# Exploring a nanobody interface with ribonuclease VapC

The target is the bacterial ribonuclease VapC: MTVLADTSVWIDHWQRGNPRLAQLLEGSAVVIHPFVLGEIALGHVTARAEVLADLATLESPRVAEHDEVLALIERRRLWGRGIGWVDAHLLASALLDRIRLWTLDARLARVARELGAAA

The starting binder is a nanobody, numbered sequentially like the target: DVQLVESGGGVVQPGGSLRLSCVASGYTRLIKSTGWYRQAPGKEREKVAHISSDGNTNYADSAKGRFTISRDESKNTVYLQMNSLRPEDTAAYYCRANLRFTTKPYWGQGTLVTVSS

In silico complex, binder last:
């Protein structure tokens, strides 16, 4: 199954190692959202050039249109749940491409489960 | 995770030869490069040779012309052929792997090479 891993999963991998992520990467089952890549690019990343080059080799899901994300927020009542704009985009992309969102953030994970998009 | 096991060290006279092996297991398809490092007593660990997954090699000045790094993908093994050994090559030799999508290298436990008459 193809998984969209968010920034929290990638940070976990770099800090402690994440065996599930490593297994999925070896099996070519991980996609990266362009906005996750953007968040990583803004952060402090050891071996930055190598990490960004590795991430650039991954497939990306479709990016939802701005208004599609706003519509999703209203339709599914996502406001006030402690998730951000990037999180909403990740949810939208997961629904568009019928893939599963994997996050270590409990609030985003709960929303993903409610939407049927949790990994 | 990747596990690396070195072998092939031993005692040899100056001018002799040894071949070191580094066998990798685990998530070996993620390995993007493998290298040999060495550390003599009281000295800093230093790079000896490196091979990338595409086959490109590079060598420390101290190893050029004497040592050859190579890979056998079918055995997940990287070799260091050491010729014309000198007493100053005496060290613990370590295999190191860099993996895609990680920020830390993986190390083997080392194999000892002693060059003495």
């Amino acid at each position: 199954m193809t998984v969209l891993a968010d920034t929290s999963v990638w940070i976990d991998h770099w800090q402690r190692g994440n065996p599930r992520l490593a297994q999925l990467l070896e099996g070519s089952a991980v996609v990266i959202h362009p906005f996750v890549l953007g968040e990583i690019a803004l952060g402090h990343v050891t071996a930055r050039a190598e990490v960004l080059a590795d991430l650039a080799t991954l497939e990306s899901p479709r990016v939802a249109e701005h208004d599609e994300v706003l519509a999703l927020i209203e339709r599914r009542r996502l406001w006030g749940r402690g998730i951000g704009w990037v999180d909403a985009h990740l949810l939208a992309s997961a629904l568009l491409d019928r893939i599963r969102l994997w996050t270590l953030d409990a609030r985003l994970a709960r929303v993903a489960r409610e939407l049927g998009a949790a990994a | 995770d990747v596990q690396l096991v070195e072998s092939g060290g031993g005692v040899v006279q100056p001018g002799g030869s040894l071949r070191l092996s580094c066998v990798a297991s685990g998530y070996t398809r993620l390995i993007k490069s493998t290298g040999w490092y060495r550390q003599a007593p009281g000295k800093e660990r230093e790079k000896v040779a490196h091979i990338s997954s595409d086959g490109n090699t590079n060598y420390a000045d101290s190893a050029k012309g004497r040592f050859t790094i190579s890979r056998d993908e079918s055995k997940n093994t990287v070799y260091l052929q050491m010729n014309s050994l000198r007493p100053e090559d005496t060290a613990a030799y370590y295999c190191r792997a860099n993996l895609r999508f990680t920020t830390k290298p993986y190390w083997g436990q080392g194999t000892l090479v002693t060059v003495s008459s």

All structures and effects on binding described here are computed predictions, not measurements.

## 1. R29K+K32R+R100F+K104F

In the binder's CDR1 loop, R29 rests against target E26 and forms a backbone hydrogen bond with it, while K32 makes salt bridges to target E50 and D54. In CDR3, R100 hydrogen-bonds to target T57, and K104 has no steady partner. What happens when the first pair swap basic side chains and the second pair turn aromatic?

Result: Predicted binding is stronger, and this becomes the best design so far. K29 keeps the E26 contacts, and R32 bridges to D54 while lying against E50. F100 meets target D54 and F104 meets target G17. Binder T103 gains a hydrogen bond to the backbone of target W14, though binder Y27 loses target E26. The rings may cover more surface, but no single change can be credited.

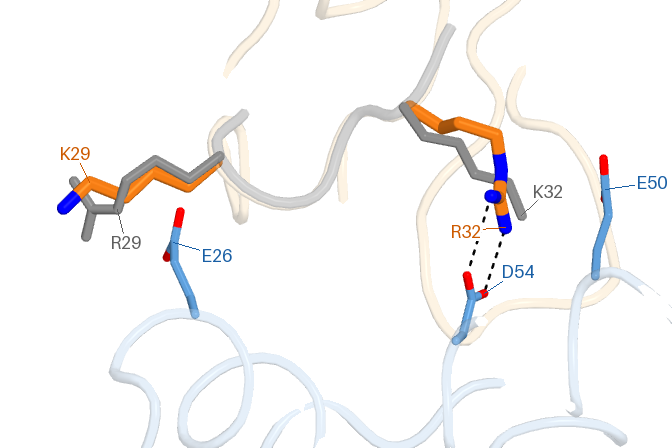
K32R and R29K near target E26, E50 and D54, with old side chains gray, new ones orange and target residues blue. Here and below, any dashes link polar atoms that lie close in one sampled model; some don't hold up in repeat predictions, and the text doesn't count them.

## 2. T102F

T102, in the binder's CDR3, hydrogen-bonds to target H13. How does a nonpolar ring fare in place of its hydroxyl-bearing side chain?

Result: The modelled interface improves, and the change is kept. F102 lies against target H13 and A22. Covering this helical surface apparently outweighs the lost hydrogen bond.

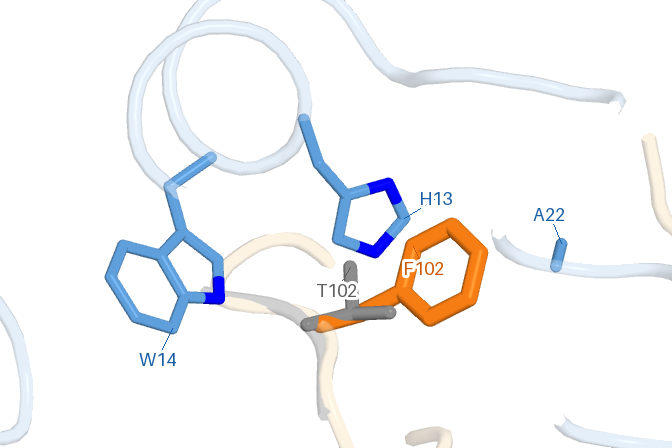
T102F with target H13, W14 and A22.

## 3. F101L+F102V

Binder F101 nestles among target W10, L25, D54, L55 and L58, with backbone hydrogen bonds to H13, W14 and D54. Its neighbor F102 touches target H13 and A22. What do smaller aliphatic side chains do here?

Result: The pair is predicted to diminish binding greatly and is dropped. L101 keeps the same partners, but V102 loses A22 and only grazes H13 and W14. New contacts from binder Y27 to target E26 and binder F100 to target L58 do not compensate. Lost packing at 102 is a plausible cause, though leucine may also fill the 101 site less well.

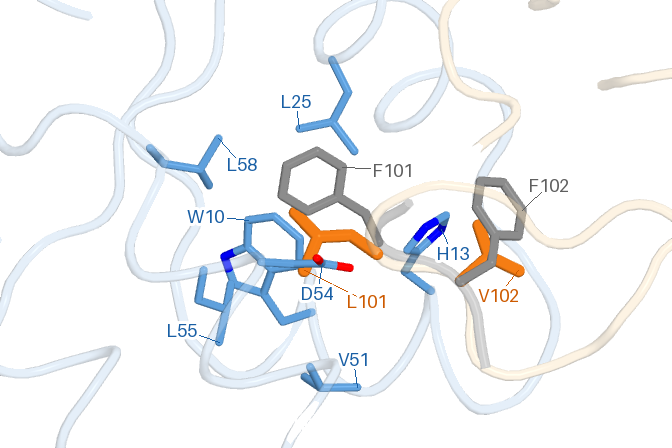
F101L and F102V with target W10, H13, L25, V51, D54, L55 and L58.

## 4. R32K

Binder R32 touches target E50 and forms a salt bridge with D54. Does it matter which basic residue sits here?

Result: Predicted binding is essentially unchanged, and R32 stays. K32 loses E50 but keeps the bridge to D54, suggesting that either positive side chain can serve.

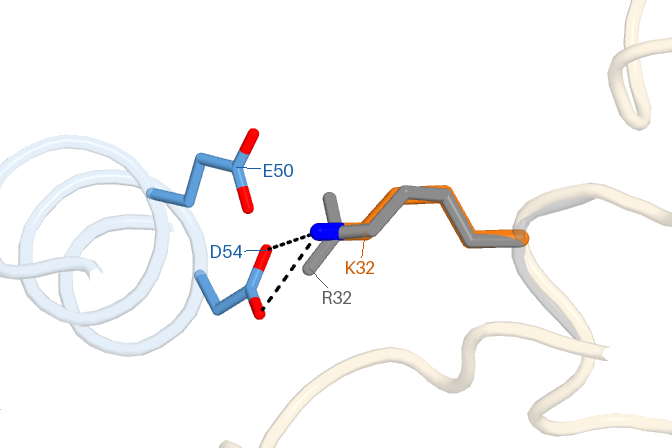
R32K with target E50 and D54.

## 5. T28K

T28, in the binder's CDR1, makes a backbone hydrogen bond with target E26. What follows from placing a lysine beside that acidic residue?

Result: The modelled interface deteriorates sharply, and T28 is retained. The variant cannot be placed reliably on the target, so contacts offer no explanation. Threonine's short, branched side chain may help shape the loop.

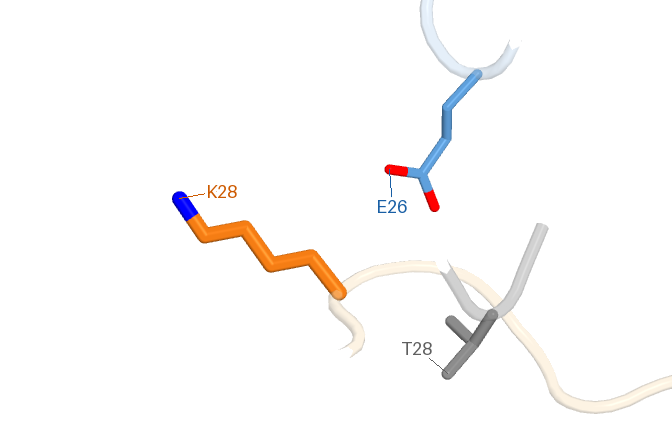
T28K near target E26, with the variant laid onto the earlier design's pose.

## 6. Y27F+T28G+F102P+F104A

In the binder's CDR1, Y27 touches target A22 and T28 has its backbone bond to target E26. In CDR3, F102 covers target H13 and A22, and F104 meets target G17. How does the design respond to trimming both loops?

Result: Predicted binding is far weaker, so the candidate is set aside. No dependable binding arrangement emerges. Glycine and proline could disturb the loops, and aromatic surface is lost, but these effects cannot be separated.

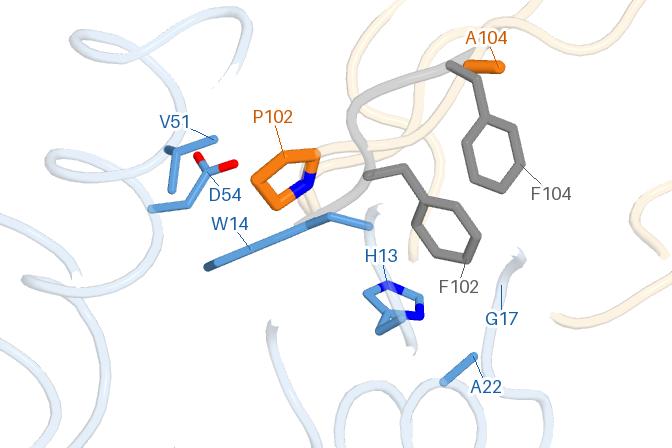
F102P and F104A near target H13, W14, G17, A22, V51 and D54, with the variant laid onto the earlier design's pose.

## 7. T103V+F104W

Binder T103 rests on target W14 and hydrogen-bonds to its backbone, while binder F104 touches target G17. What comes of exchanging a hydroxyl for a methyl and enlarging the neighboring ring?

Result: Together the changes are expected to help, and both are carried forward. V103 stays against W14 without the hydrogen bond, and W104 spreads across target H13, W14 and G17. The broader indole probably suits this ring-rich patch, although neither change is tested alone.

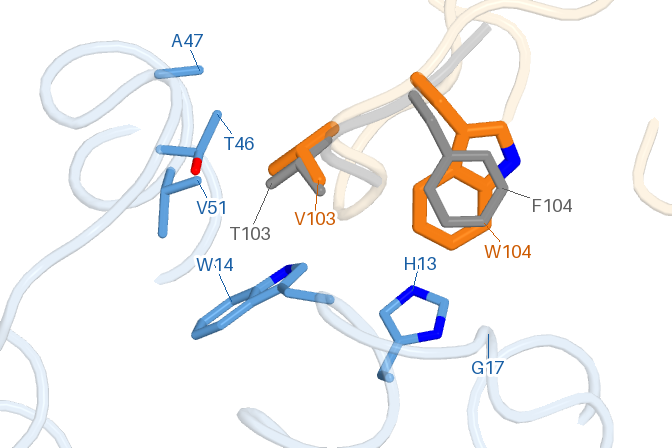
T103V and F104W with target H13, W14, G17, T46, A47 and V51.

## 8. T28H+R32M+F101L+F102E

Binder T28 has its backbone bond to target E26, and binder R32 pairs with target D54. In CDR3, F101 occupies the largely hydrophobic site around target W10, L25, L55 and L58, and F102 covers target H13 and A22. What is the effect of reworking both charge and shape?

Result: This combination is expected to hurt badly and is not adopted. The model finds no convincing placement. Methionine cannot form the salt bridge, and glutamate brings negative charge toward an already acidic face, so several causes are possible.

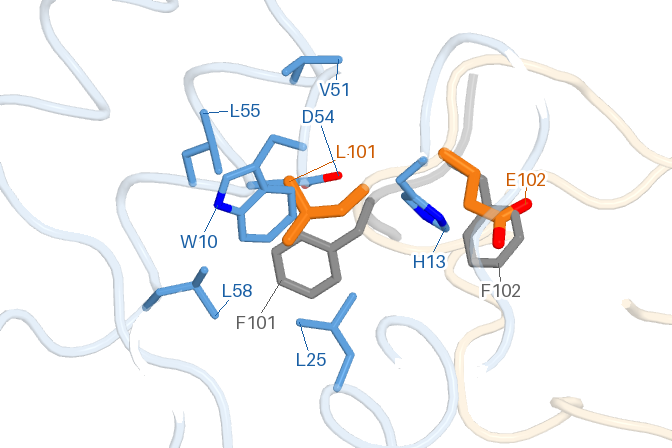
F101L and F102E with target W10, H13, L25, V51, D54, L55 and L58.

## 9. F100V+F102L

Binder F100 lies against target D54, and binder F102 against target H13 and A22. How do branched hydrophobic side chains compare with these rings?

Result: Predicted binding is much weaker, and both phenylalanines remain. V100 hardly reaches D54, L102 keeps only H13, and binder W104 loses H13. Binder Y27 gains target Q23, E26 and a hydrogen bond to the P19 backbone. The thinner CDR3 contacts suggest that size and shape matter as well as hydrophobicity.

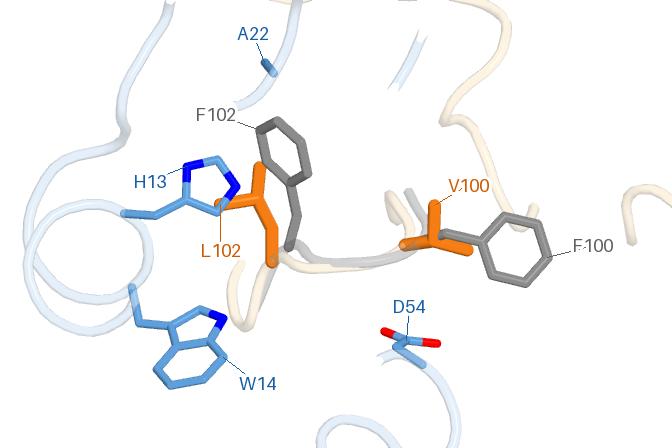
F102L and F100V with target H13, W14, A22 and D54.

## 10. L30I+F102G

L30, in the binder's CDR1, sits against target A22, L25 and E26, while binder F102 touches target H13 and A22. What if the first branches differently and the second loses its side chain?

Result: The modelled interface deteriorates severely, and neither change is kept. I30 retains only E26, and G102 just brushes target H13 and W14, although binder Y27 picks up target Q23 and E26. Both altered positions let go of A22, so either could contribute to the decline.

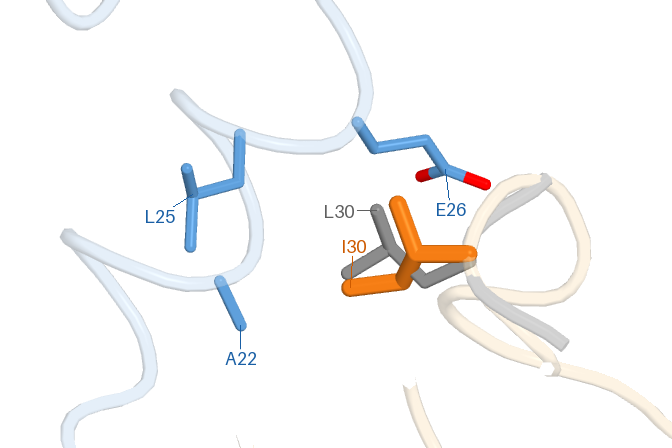
L30I with target A22, L25 and E26.

## 11. Y27A+R32G+F100L+F101L

Binder Y27 touches target A22, binder R32 and F100 both meet target D54, and binder F101 sits among target W10, L25, L55 and L58. How does the interface respond when all of them shrink?

Result: The changes are predicted to diminish binding drastically, and the best design so far stands. The variant's position on the target is uncertain. Removing rings and a salt bridge together probably takes away too much, without revealing which loss matters most.

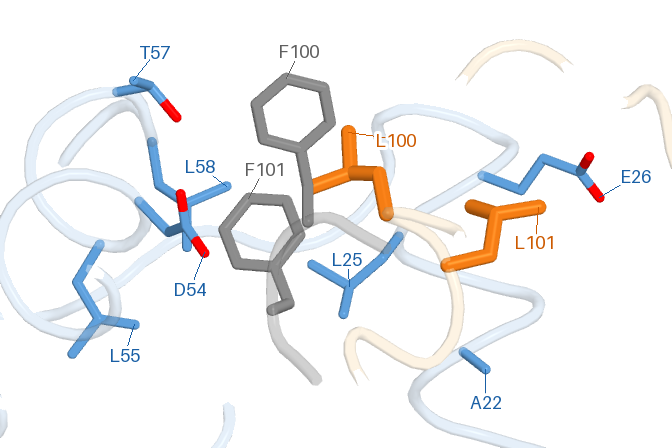
F101L and F100L near target A22, L25, E26, D54, L55, T57 and L58, with the variant laid onto the earlier design's pose.

## 12. K29R+F102V

Binder K29 contacts target E26 through packing and a backbone hydrogen bond, and binder F102 covers target H13 and A22. What does restoring the original arginine do alongside a valine at 102?

Result: Predicted binding is far weaker, and the pair is discarded. R29 preserves the E26 contacts, whereas V102 only skims H13. Binder Y27 again gains target P19, Q23 and E26. Since the contacts at 29 hold, the missing ring at 102 is the likelier cause.

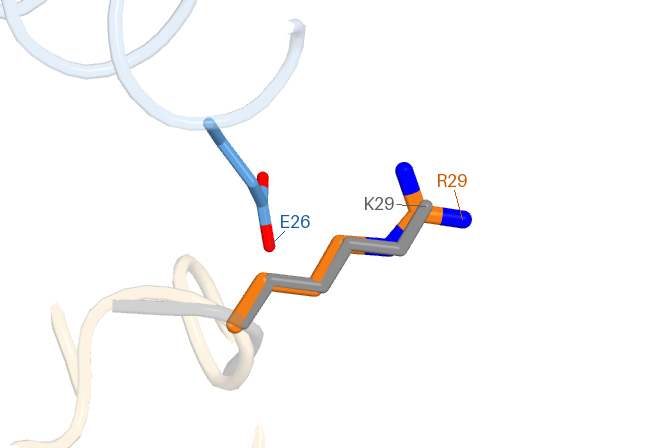
K29R with target E26.

## 13. G26F+L30R+R32Y+F100Y

Binder G26 lies at the fringe of target E26, and binder L30 touches target A22, L25 and E26. Binder R32 forms a salt bridge to target D54, which binder F100 also touches. What do larger or more polar residues bring?

Result: The set is expected to hurt greatly and goes no further. No trustworthy complex is predicted. Arginine may fit poorly beside nonpolar A22 and L25, tyrosine at 32 removes a charge pair, and replacing glycine could strain the loop.

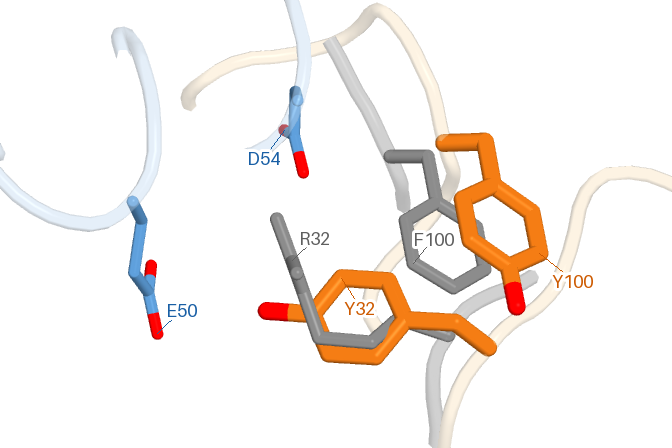
R32Y and F100Y near target E50 and D54, with the variant laid onto the earlier design's pose.

## 14. Y27T

Binder Y27 rests against target A22. How does a smaller residue that still carries a hydroxyl perform?

Result: This single change makes predicted binding much weaker, so Y27 stays. The model cannot settle on how the variant binds. The modest A22 contact hardly explains so large an effect, and the ring may also support CDR1's shape.

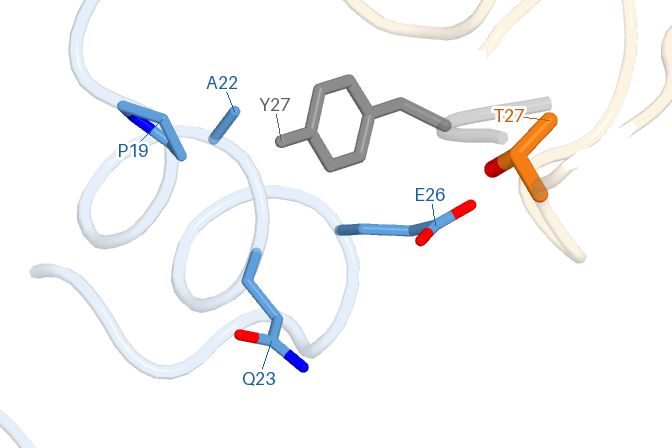
Y27T near target P19, A22, Q23 and E26, with the variant laid onto the earlier design's pose.

## 15. F100Y+W104K

Binder F100 touches target D54, and binder W104 spans target H13, W14 and G17. What happens with an added hydroxyl at 100 and the original lysine at 104?

Result: The modelled interface deteriorates, and the candidate is passed over. Y100 still lies against D54, but K104 finds no lasting partner. Losing the indole's coverage is the more likely reason, though the hydroxyl may play a part.

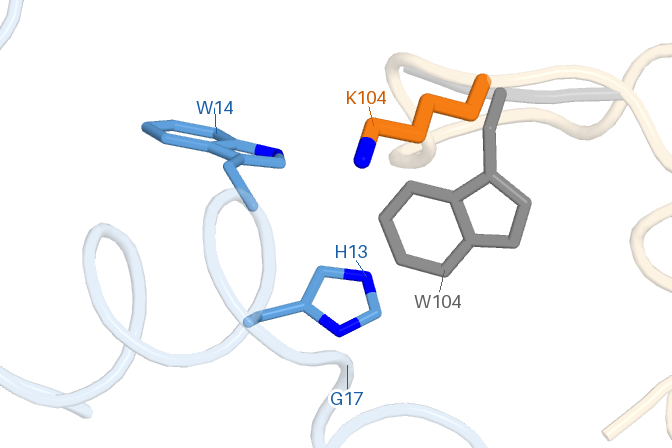
W104K with target H13, W14 and G17.

## 16. Y27L

Binder Y27 has target A22 as its packing partner. How does an aliphatic hydrophobe compare?

Result: Leucine is predicted to diminish binding sharply and is not kept. L27 touches target E26 instead. Binder K29 loses its backbone bond to E26, and binder L30 loses target L25 and E26, while binder W104 gains target R16. These wider losses fit the idea that tyrosine helps position CDR1.

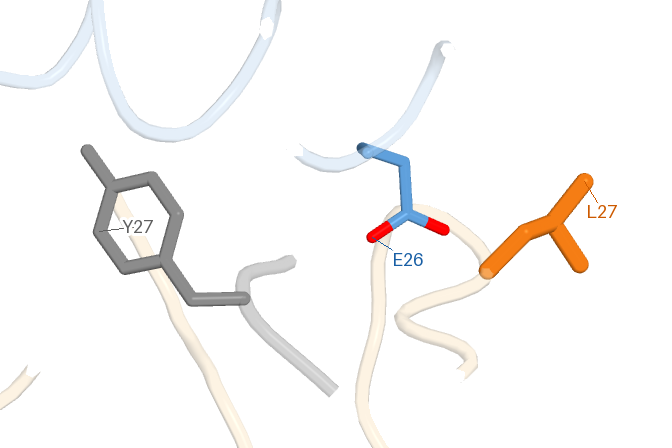
Y27L near target E26, with the old binder laid onto the new pose.

## 17. K29F+R32K

Binder K29 lies against target E26 and shares a backbone hydrogen bond with it, while binder R32 pairs with target D54. What is the effect of a ring at 29 with lysine at 32?

Result: Predicted binding is weaker, and the best design so far is unchanged. F29 and K32 preserve these contacts, which therefore do not explain the decline. R32K alone made little difference in an earlier design, so the loss of positive charge near E26 is the more plausible cause.

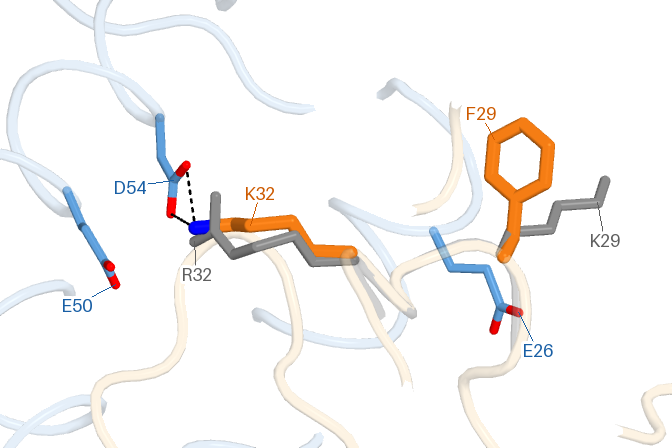
R32K and K29F with target E26, E50 and D54.

## The final design and what VapC wants

Candidate 7 is the best overall. It carries R29K+K32R+R100F+T102F+T103V+K104W relative to the start, with far stronger predicted binding and a confidently modelled interface.

Its sequence is: DVQLVESGGGVVQPGGSLRLSCVASGYTKLIRSTGWYRQAPGKEREKVAHISSDGNTNYADSAKGRFTISRDESKNTVYLQMNSLRPEDTAAYYCRANLFFFVWPYWGQGTLVTVSS

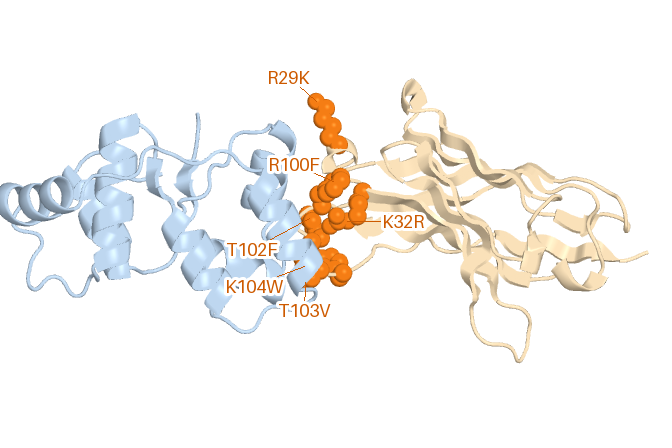
The final complex, with the target pale blue, the binder pale orange and side chains that differ from the start as orange spheres.

The predictions favor an aromatic-rich CDR3. Binder F101 sits among target W10, L25, L55 and L58 and makes backbone bonds to H13, W14 and D54. Phenylalanine at 102, covering target H13 and A22, is the one gain traced to a single change. Binder F100 against target D54, V103 against W14, and W104 across H13, W14 and G17 complete the loop, though their benefits appear only in combinations.

In the binder's CDR1, the predictions favor keeping Y27 and T28, with L30 against target A22, L25 and E26. They also favor positive side chains at 29, beside target E26, and at 32, where arginine or lysine can pair with target D54.

The changes predicted to be most clearly worth avoiding are threonine or leucine at binder position 27 and lysine at 28, each very costly alone. Every candidate that replaces F101 or F102 is also predicted to bind far more weakly, always with other changes present, so the safest course is to keep those rings.